# Designing a minibinder against phosphate acetyltransferase

The target, phosphate acetyltransferase from Hyphomicrobiales (possibly one domain of it): MRIGARASVSRRFEPAEIAAFHRLAGAPEADASTVPEPLVAGMISHLLGVELPGRGTNYLKQSLDFHHAAPASRALVASVEITRLRPEKHLCDLATTVTCDDGRLIATGRALVYVEDVASREPAPDREAS

The starting binder, 94 residues long: LPPAVAVLAFPELDEDAVVYRDRATGRILVPVRAGDGPLTFDEARRLAEEDDDEDFPVPPVPPPLEIPEGFSPAFVRMRRPDGTVQNALFLRRR

Backbone model:
């Protein structure tokens, strides 16, 4: 792993998926035309746990500022970039962004993750624990 | 504390995603992709709180009353465009 390493994922959320989330949240009549902020944050969580740093990590905290509501049915691109490494503490800091396919910047923020092998980890490595 | 952790699959988001529902408030804590990291809840919280970046504090969240076996937490703060903040505790399947 190194400062400036990046990974991204593209996903869209359809109104049916958003309505399913709203039913779980006890608000079945809530608007399904926009993606709830927690689902957008989940894209970052997925990216951290699967791609960069990937498996064998704990993500400790995340902060996101939303600049726009995320539209349903449009591709959202979540991206992470390593901004700080603290190998002696097993910590990795990342900048996080979410953009929409229409060019809007949906959200910006940061994440802190625990990674035992910070200095030697490759993006999305094969895991012996799988 | 009257804990209820409803572990609900949400495969449309992530096949390993789970939803944590706080029974006392009815609030949904959001599904996450499983990370399989080694830290316990208390270890993760301690490291997040002891982080030397004072501009990245751990938000206050309701105490987890019971963490299902095989899950680890993540502490998430989301600020909406109108300036309101939502704090969440994401649970990841280990």
């Amino acid at each position: 792993m190194r400062i400036g390493a990046r990974a991204s994922v593209s996903r869209r959320f359809e109104p049916a998926e958003i309505a399913a989330f709203h039913r779980l949240a006890g608000a079945p009549e809530a608007d399904a035309s926009t993606v709830p902020e927690p689902l957008v944050a989940g894209m970052i969580s997925h990216l951290l746990g699967v791609e960069l740093p990937g498996r064998g990590t704990n993500y400790l905290k995340q902060s996101l500022d939303f600049h726009h509501a995320a539209p349903a049915s449009r591709a959202l691109v979540a991206s992470v970039e390593i901004t700080r490494l603290r190998p002696e503490k097993h910590l990795c800091d990342l900048a996080t962004t979410v953009t929409c396919d229409d060019g809007r910047l949906i959200a910006t923020g940061r994440a802190l993750v625990y990674v035992e092998d910070v200095a030697s980890r490759e993006p999305a490595p094969d895991r012996e624990a799988s | 504390l009257p804990p209820a952790v409803a572990v609900l699959a949400f495969p449309e988001l992530d096949e390993d995603a789970v939803v944590y529902r706080d029974r006392a408030t009815g609030r949904i804590l959001v599904p996450v992709r499983a990370g399989d990291g080694p830290l316990t809840f208390d270890e993760a919280r301690r490291l997040a709180e002891e982080d030397d970046d004072e501009d990245f504090p751990v938000p206050p969240v309701p105490p987890p009353l019971e963490i299902p076996e095989g899950f680890s937490p993540a502490f998430v703060r989301m600020r909406r465009p109108d300036g309101t903040v939502q704090n969440a505790l994401f649970l990841r399947r280990r």

The site centres on the target strand from N58 to F66, which pairs with the binder's third strand. Around it lie helical patches, including target F21, L24, P38 and L39, and basic residues such as target R11, R86 and R110.

All structures and binding changes here are computed predictions, not observations. Each step modifies the parent sequence, meaning the best design so far. Residues belong to the binder unless introduced as the target's.

## Step 1

Q: What is the expected binding outcome of G35→T/A74→L? Loop residue G35 grazes target T57, and strand residue A74 rests on target Y59.

A: Probably unchanged binding, so the parent sequence stays. T35 hydrogen-bonds to the backbone of target T57 and L74 also reaches target K61, but M78 leaves target P38. The gains and the loss may cancel.

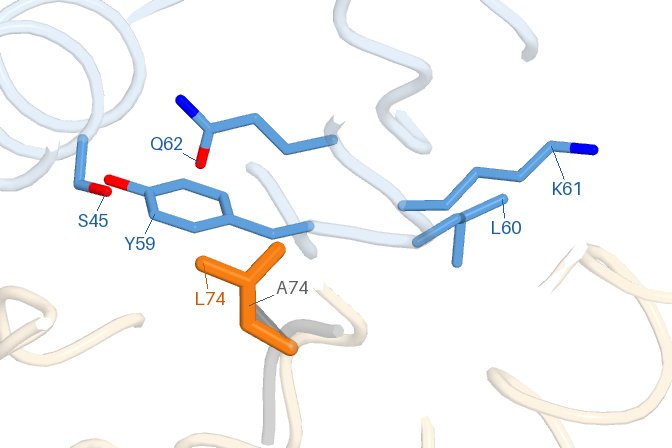
A74→L near target Y59 and K61, with the old side chain gray, the new one orange and target residues blue. Here and below, any dashes link polar atoms that lie close in one sampled model; the text counts only contacts that most of the models share.

## Step 2

Q: Would ordering A48→Q/S72→N/V76→Y/R79→Y give me a better predicted binder? A48 contacts target K61, S72 brushes target N58, and V76 lies against target Q62. R79 pairs with the target strand and salt-bridges to target D65.

A: No, an equivalent one is predicted, and nothing is kept. The pose shifts: Q48 bonds to the backbone of target L60, while N72, Y76 and Y79 make no lasting contact. The contacts do not explain why these losses cost so little.

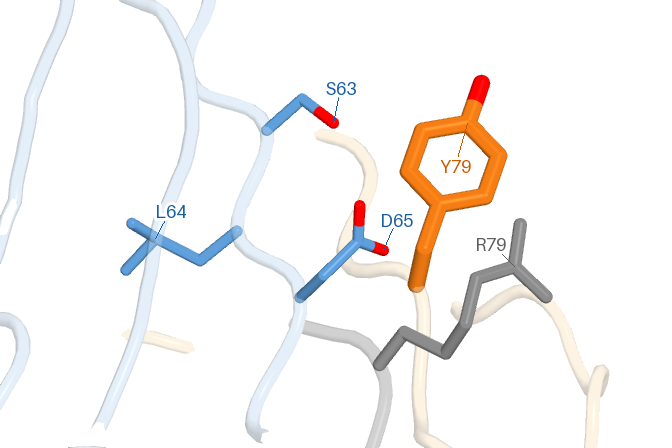
R79→Y beside target S63, L64 and D65.

## Step 3

Q: Could you tell me whether A44→S/M78→L improves predicted affinity? Helix residue A44 skims target L60, while strand residue M78 sits against target E37, P38 and F66.

A: Yes, predicted affinity improves, and both substitutions are kept. S44 remains peripheral, and L78 adds target L64 to its neighbours. Leucine may fill this largely nonpolar pocket better than flexible methionine, though its effect is not isolated.

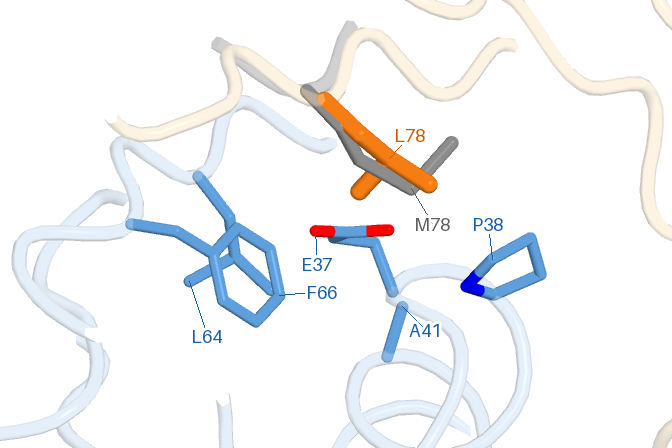
M78→L among target E37, P38, L64 and F66.

## Step 4

Q: In what direction, if any, would L29→I/F56→Y move predicted binding? L29 has no persistent target contact. Loop residue F56 lies across target K61 to S63 and R110 to L112.

A: Predicted binding stays put, as does the parent sequence. I29 remains out of contact. Y56 trades packing on target A111 and L112 for a hydrogen bond to the latter's backbone, suggesting that either aromatic ring fits.

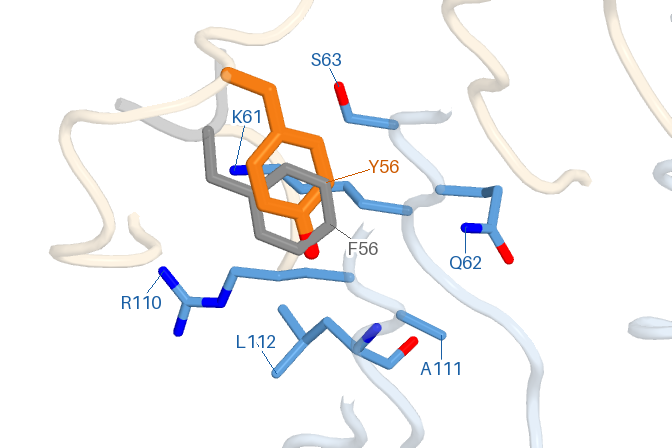
F56→Y beside target K61 to S63 and R110 to L112.

## Step 5

Q: What binding outcome is expected from L39→K/F56→E/F75→I/P81→Y? L39 contacts target N58 and Y114, and F56 spans two target strands. F75 makes backbone bonds to target L60 and Q62, and P81 meets target F66 to H68.

A: Probably greatly diminished binding, so the set is dropped. The binder can no longer be placed reliably. Charges at two hydrophobic packing positions are a plausible cause, but no single substitution can be blamed.

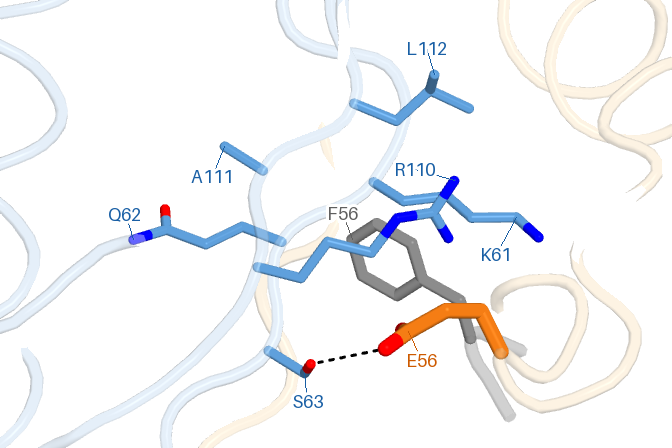
F56→E near target K61 to S63 and R110 to L112.

## Step 6

Q: Is A6→G/L8→D/G35→S/A48→Y predicted to give a better binder? A6 makes no regular contact, L8 leans on target F21, G35 passes near target T57, and A48 contacts target K61.

A: No, a worse one is predicted, and the parent sequence stands. The pose is too uncertain to read. Aspartate may be unwelcome beside an aromatic ring, or tyrosine too bulky at position 48.

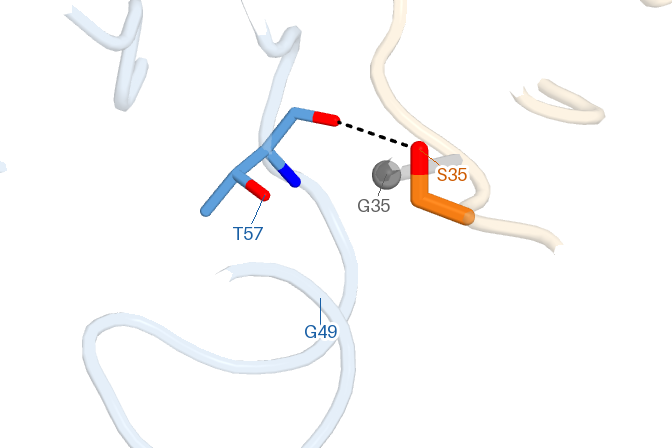
G35→S near target G49 and T57.

## Step 7

Q: I'd be obliged to know whether L47→I/V58→T improves predicted affinity. Helix residue L47 nestles against target L60 and Y114, and V58 just reaches target K61.

A: Yes, predicted affinity improves, giving a new parent sequence. Both new residues keep the old contacts. D52 gains a salt bridge to target K61, while A34 and P38 lose some packing. A small repositioning that favours this charge pair could explain the gain.

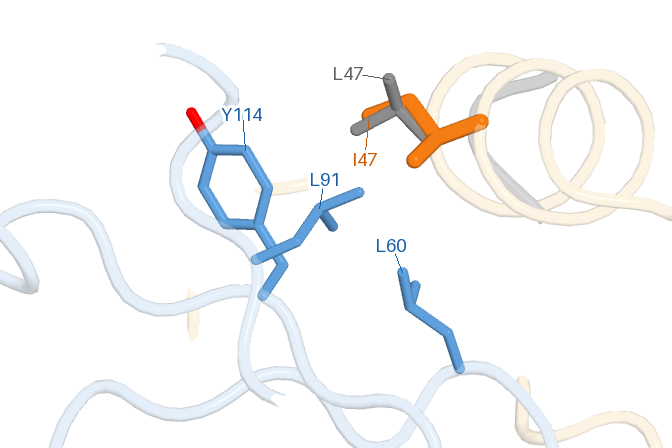
L47→I beside target L60, L91 and Y114.

## Step 8

Q: Which way, if any, would R80→S/P81→E move predicted binding? R80 forms a salt bridge with target E37, and P81 sits against target F66, H67 and H68.

A: Downward in the prediction, so neither is kept. S80 offers target E37 only a hydrogen bond. E81 bonds to the backbone of target F66 but packs only on target H67, and F90 leaves target S45 and Y59. The lost charge pair and packing probably outweigh the new bonds.

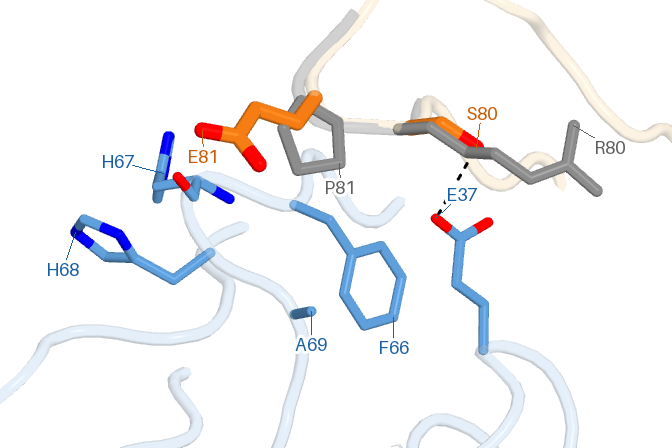
R80→S/P81→E near target E37 and F66 to H68.

## Step 9

Q: What is the expected binding outcome of R27→T? R27, on the second strand, makes only glancing contact with target A25.

A: Probably improved binding, and T27 is carried forward. It has no stable target contact itself, but F10 gains target E17, E12 gains target G42 and V19 gains target L24, while R33 loses target V50. The benefit looks indirect: threonine suits strands and may help the neighbouring loop settle.

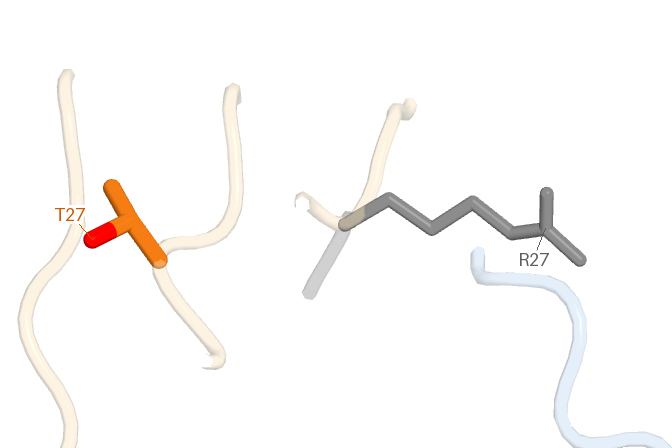
R27→T, with the old binder overlaid on the new pose and no target residue near enough to draw.

## Step 10

Q: Would ordering F10→L/D55→E/R77→Q/L78→W give me a better predicted binder? F10 touches target E17, A20, F21 and L39, and D55 brushes target R110. R77 makes backbone bonds to target Q62 and L64, while L78 occupies the pocket by target P38 and F66.

A: Yes, a better one is predicted, and it becomes the parent sequence. L10 retains only target L39, which L13 now also touches, and V30 gains target P38. E55, Q77 and W78 keep their predecessors' partners. Tryptophan may fill the pocket more completely, but this step cannot divide the credit.

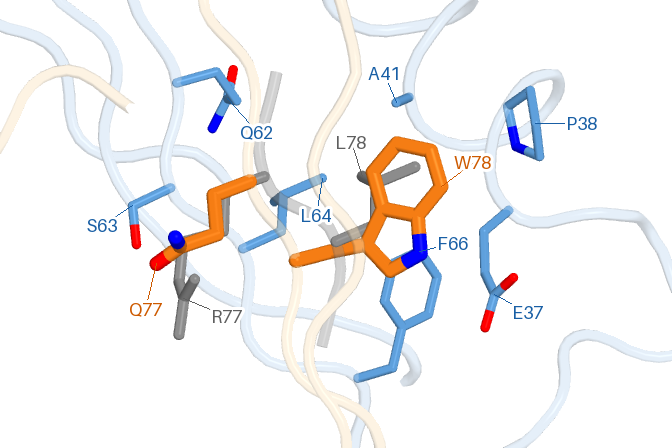
R77→Q/L78→W near target E37, P38, Q62, L64 and F66.

## Step 11

Q: Please tell me whether L8→E/W78→L improves predicted affinity. L8 rests on target A20, and W78 lies among target E37, P38, L64 and F66.

A: No, predicted affinity drops sharply, and both are discarded. E8 disengages, L10 leaves target L39, and E12 loses target R11 and G42. L78 keeps the same neighbours with less bulk. Both a loosened N-terminal loop and a less filled pocket may contribute.

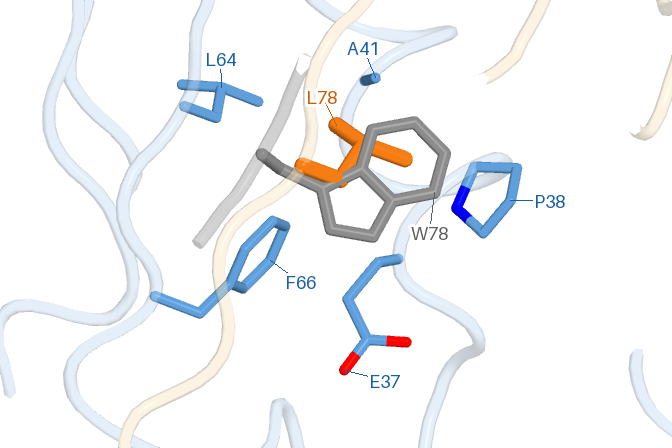
W78→L among target E37, P38, L64 and F66.

## Step 12

Q: In what direction, if any, would E55→D/A88→F move predicted binding? E55 skims target R110, and A88, on the fourth strand, has no settled target contact.

A: Steeply downward in the prediction, so the parent sequence remains. D55 makes a backbone hydrogen bond to target R110, F88 stays out of contact, and E12 leaves target G42. These changes hardly explain the drop, though phenylalanine might crowd the binder's own fold.

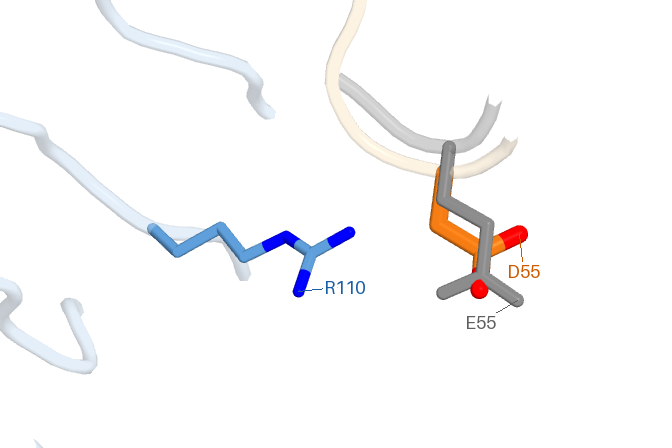
E55→D beside target R110.

## Step 13

Q: What is the expected outcome of V7→I/D36→E/D51→S/A74→S? V7 grazes target L24, D36 holds target R55 and G56, and A74 rests on target Y59. D51 salt-bridges to target R86 and meets target L112, close to the like-charged target D93.

A: Probably diminished binding, and none is retained. S74 adds a hydrogen bond to the backbone of target Y59. However, I7 makes no lasting contact, E36 and S51 make only faint ones, and L10 and L13 leave target L39. Losing both aspartates' polar links is a plausible cost.

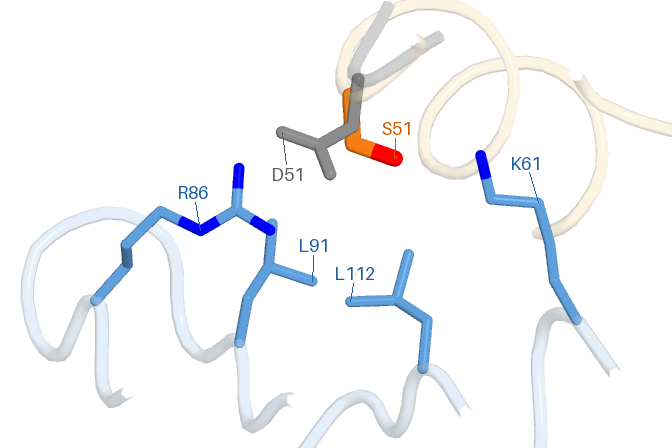
D51→S near target K61, R86, L91 and L112.

## Step 14

Q: Is V32→M/G37→A/E55→D/Q77→E predicted to make a better binder? V32 brushes target S45, and E55 brushes target R110. G37 pairs through its backbone with target T57, as Q77 does with target Q62 and L64.

A: No, a worse one is predicted, so the parent sequence holds. M32 and D55 remain marginal, and E77 preserves the strand pairing. A37 loses the bond to target T57, and D36 its bond to target G56. This loop may need a backbone shape that glycine adopts most easily.

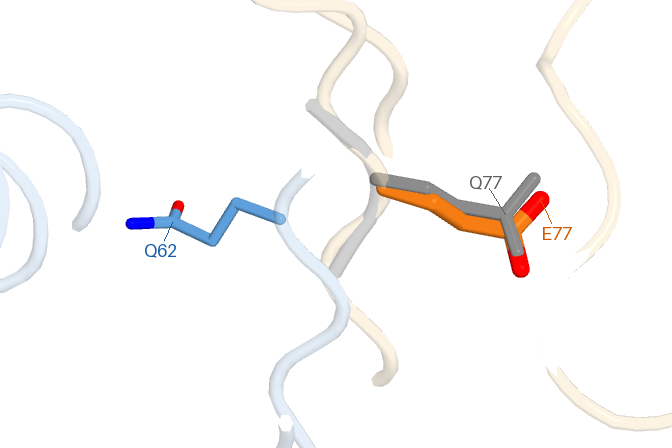
Q77→E beside target Q62.

## Step 15

Q: Could you say whether L8→E alone improves predicted affinity? In the parent sequence, L8 packs against target A20.

A: No, predicted affinity drops, and L8 stays. E8 only grazes target L24, and L10 and E12 lose the same contacts as in step 11. Leucine probably tethers this loop to a nonpolar patch, consistent with the decline when aspartate was included in step 6. The larger fall in step 11 suggests that W78→L carries its own cost.

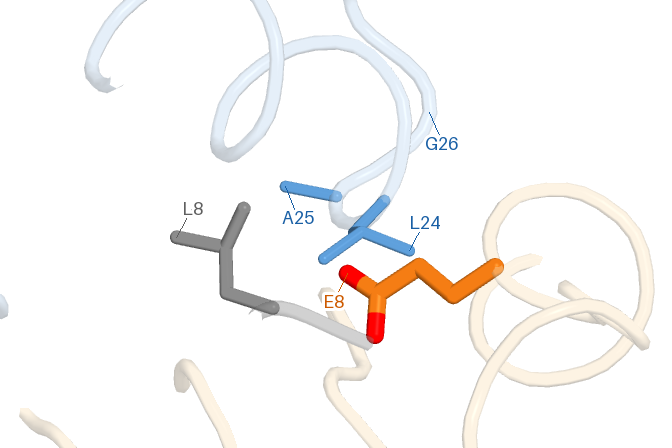
L8→E near target L24, A25 and G26, with the old binder overlaid on the new pose.

## Step 16

Q: Which way, if any, would G37→A/W78→L move predicted binding? G37 bonds to the backbone of target T57, and W78 contacts target E37, P38, L64 and F66.

A: Far downward in the prediction, so the pair is set aside. A37 again lacks the backbone bond, L78 keeps its neighbours, and L10 and E12 lose their holds. Together with step 11, this suggests that the pocket prefers tryptophan's broad surface, even though leucine reaches the same residues.

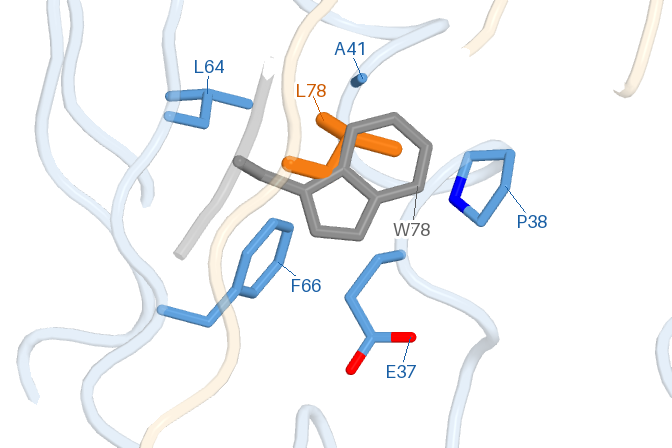
W78→L in the pocket lined by target P38, A41, L64 and F66.

## Step 17

Q: What is the expected binding outcome of E12→G? Loop residue E12 salt-bridges to target R11 and lies against target F13 and G42.

A: Probably diminished binding, so E12 stays. G12 keeps none of these contacts, although W78 picks up target A41. Glycine removes both charge and packing surface, and probably makes the loop floppier.

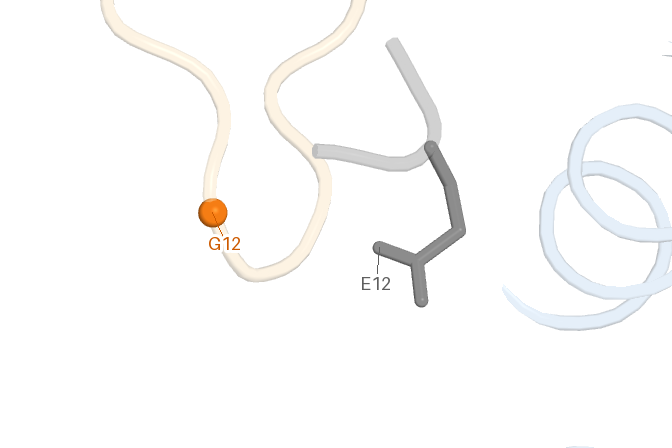
E12→G, with the old binder overlaid on the new pose and no target residue within drawing range.

## Step 18

Q: Would ordering E12→G/G37→A give me a better predicted binder? E12 engages target R11, F13 and G42, while G37 pairs with target T57.

A: No, a much worse one is predicted, and the parent sequence is retained. G12 only brushes target R11, and A37 target N58. D36 loses its bond to target G56, and V30 leaves target P38. The fall exceeds that for E12→G alone, implying an added penalty from alanine at position 37.

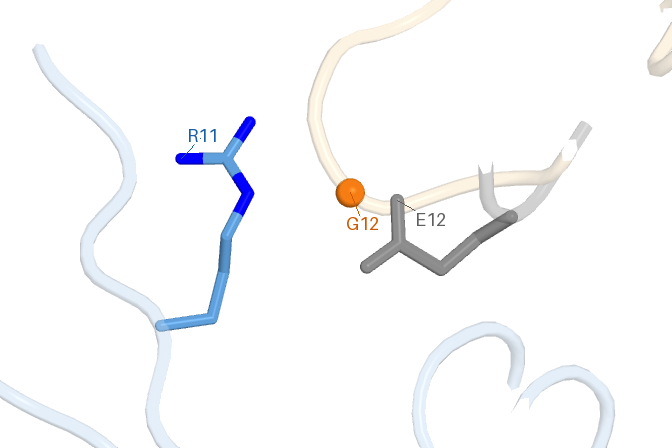
E12→G near target R11, with the old binder overlaid on the new pose.

## Step 19

Q: I'd be grateful to know whether L39→V/P57→M improves predicted affinity. L39 makes a backbone bond to target N58 and packs against target N58 and Y114. P57 just reaches target K61.

A: No, predicted affinity drops steeply, and neither is kept. V39 and M57 preserve those contacts, but L13 leaves target L39 and V30 leaves target P38. The local contacts do not account for the loss. Valine may pack less fully, or proline may have braced the loop carrying F56.

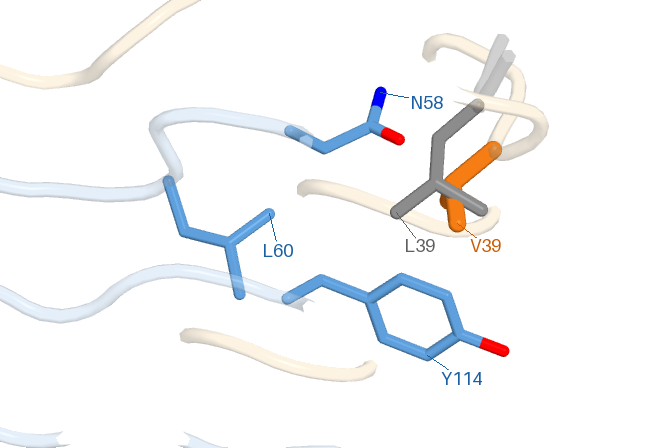
L39→V beside target N58, L60 and Y114.

## What this target wants from a binder

The best design is the one from step 10: LPPAVAVLALPELDEDAVVYRDRATGTILVPVRAGDGPLTFDESRRIAEEDDDEEFPTPPVPPPLEIPEGFSPAFVQWRRPDGTVQNALFLRRR

It carries F10→L/R27→T/A44→S/L47→I/D55→E/V58→T/R77→Q/M78→W. Its predicted binding is far better than the starting binder's, and its interface is modelled with confidence.

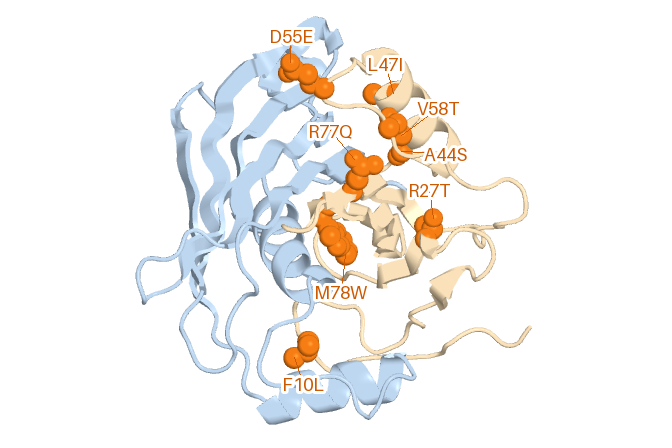
The whole final complex, with the target pale blue, the binder pale orange and side chains that differ from the start as orange spheres.

The predictions favor a binder strand that pairs with target L60 to F66 through the backbones of F75, Q77 and R79. On that strand, position 78 does best with a large aromatic side chain against target P38, L64 and F66. Nonpolar contacts flank it: L8 on target A20, L10 and L13 on target L39, and the binder's own L39 and I47 on target Y114. Position 56 accepts phenylalanine or tyrosine, and glycine at 37 appears to preserve the backbone bond to target T57.

The favored charges complement the target's. E12 meets target R11, while D51, D52 and D53 meet target R86, K61 and R110, and R80 meets target E37. Of these, only E12 is tested alone. Away from direct contact, threonine is favored over arginine at position 27.

The predictions argue against an acid at position 8, glycine at 12, alanine at 37 and a smaller side chain at 78. Charges at 39 and 56, phenylalanine at 88 and the L39→V/P57→M pair also warrant caution, though each appears only in combination. Added hydrogen bonds do not reliably help, and the predictions favor keeping the existing packing and salt bridges intact.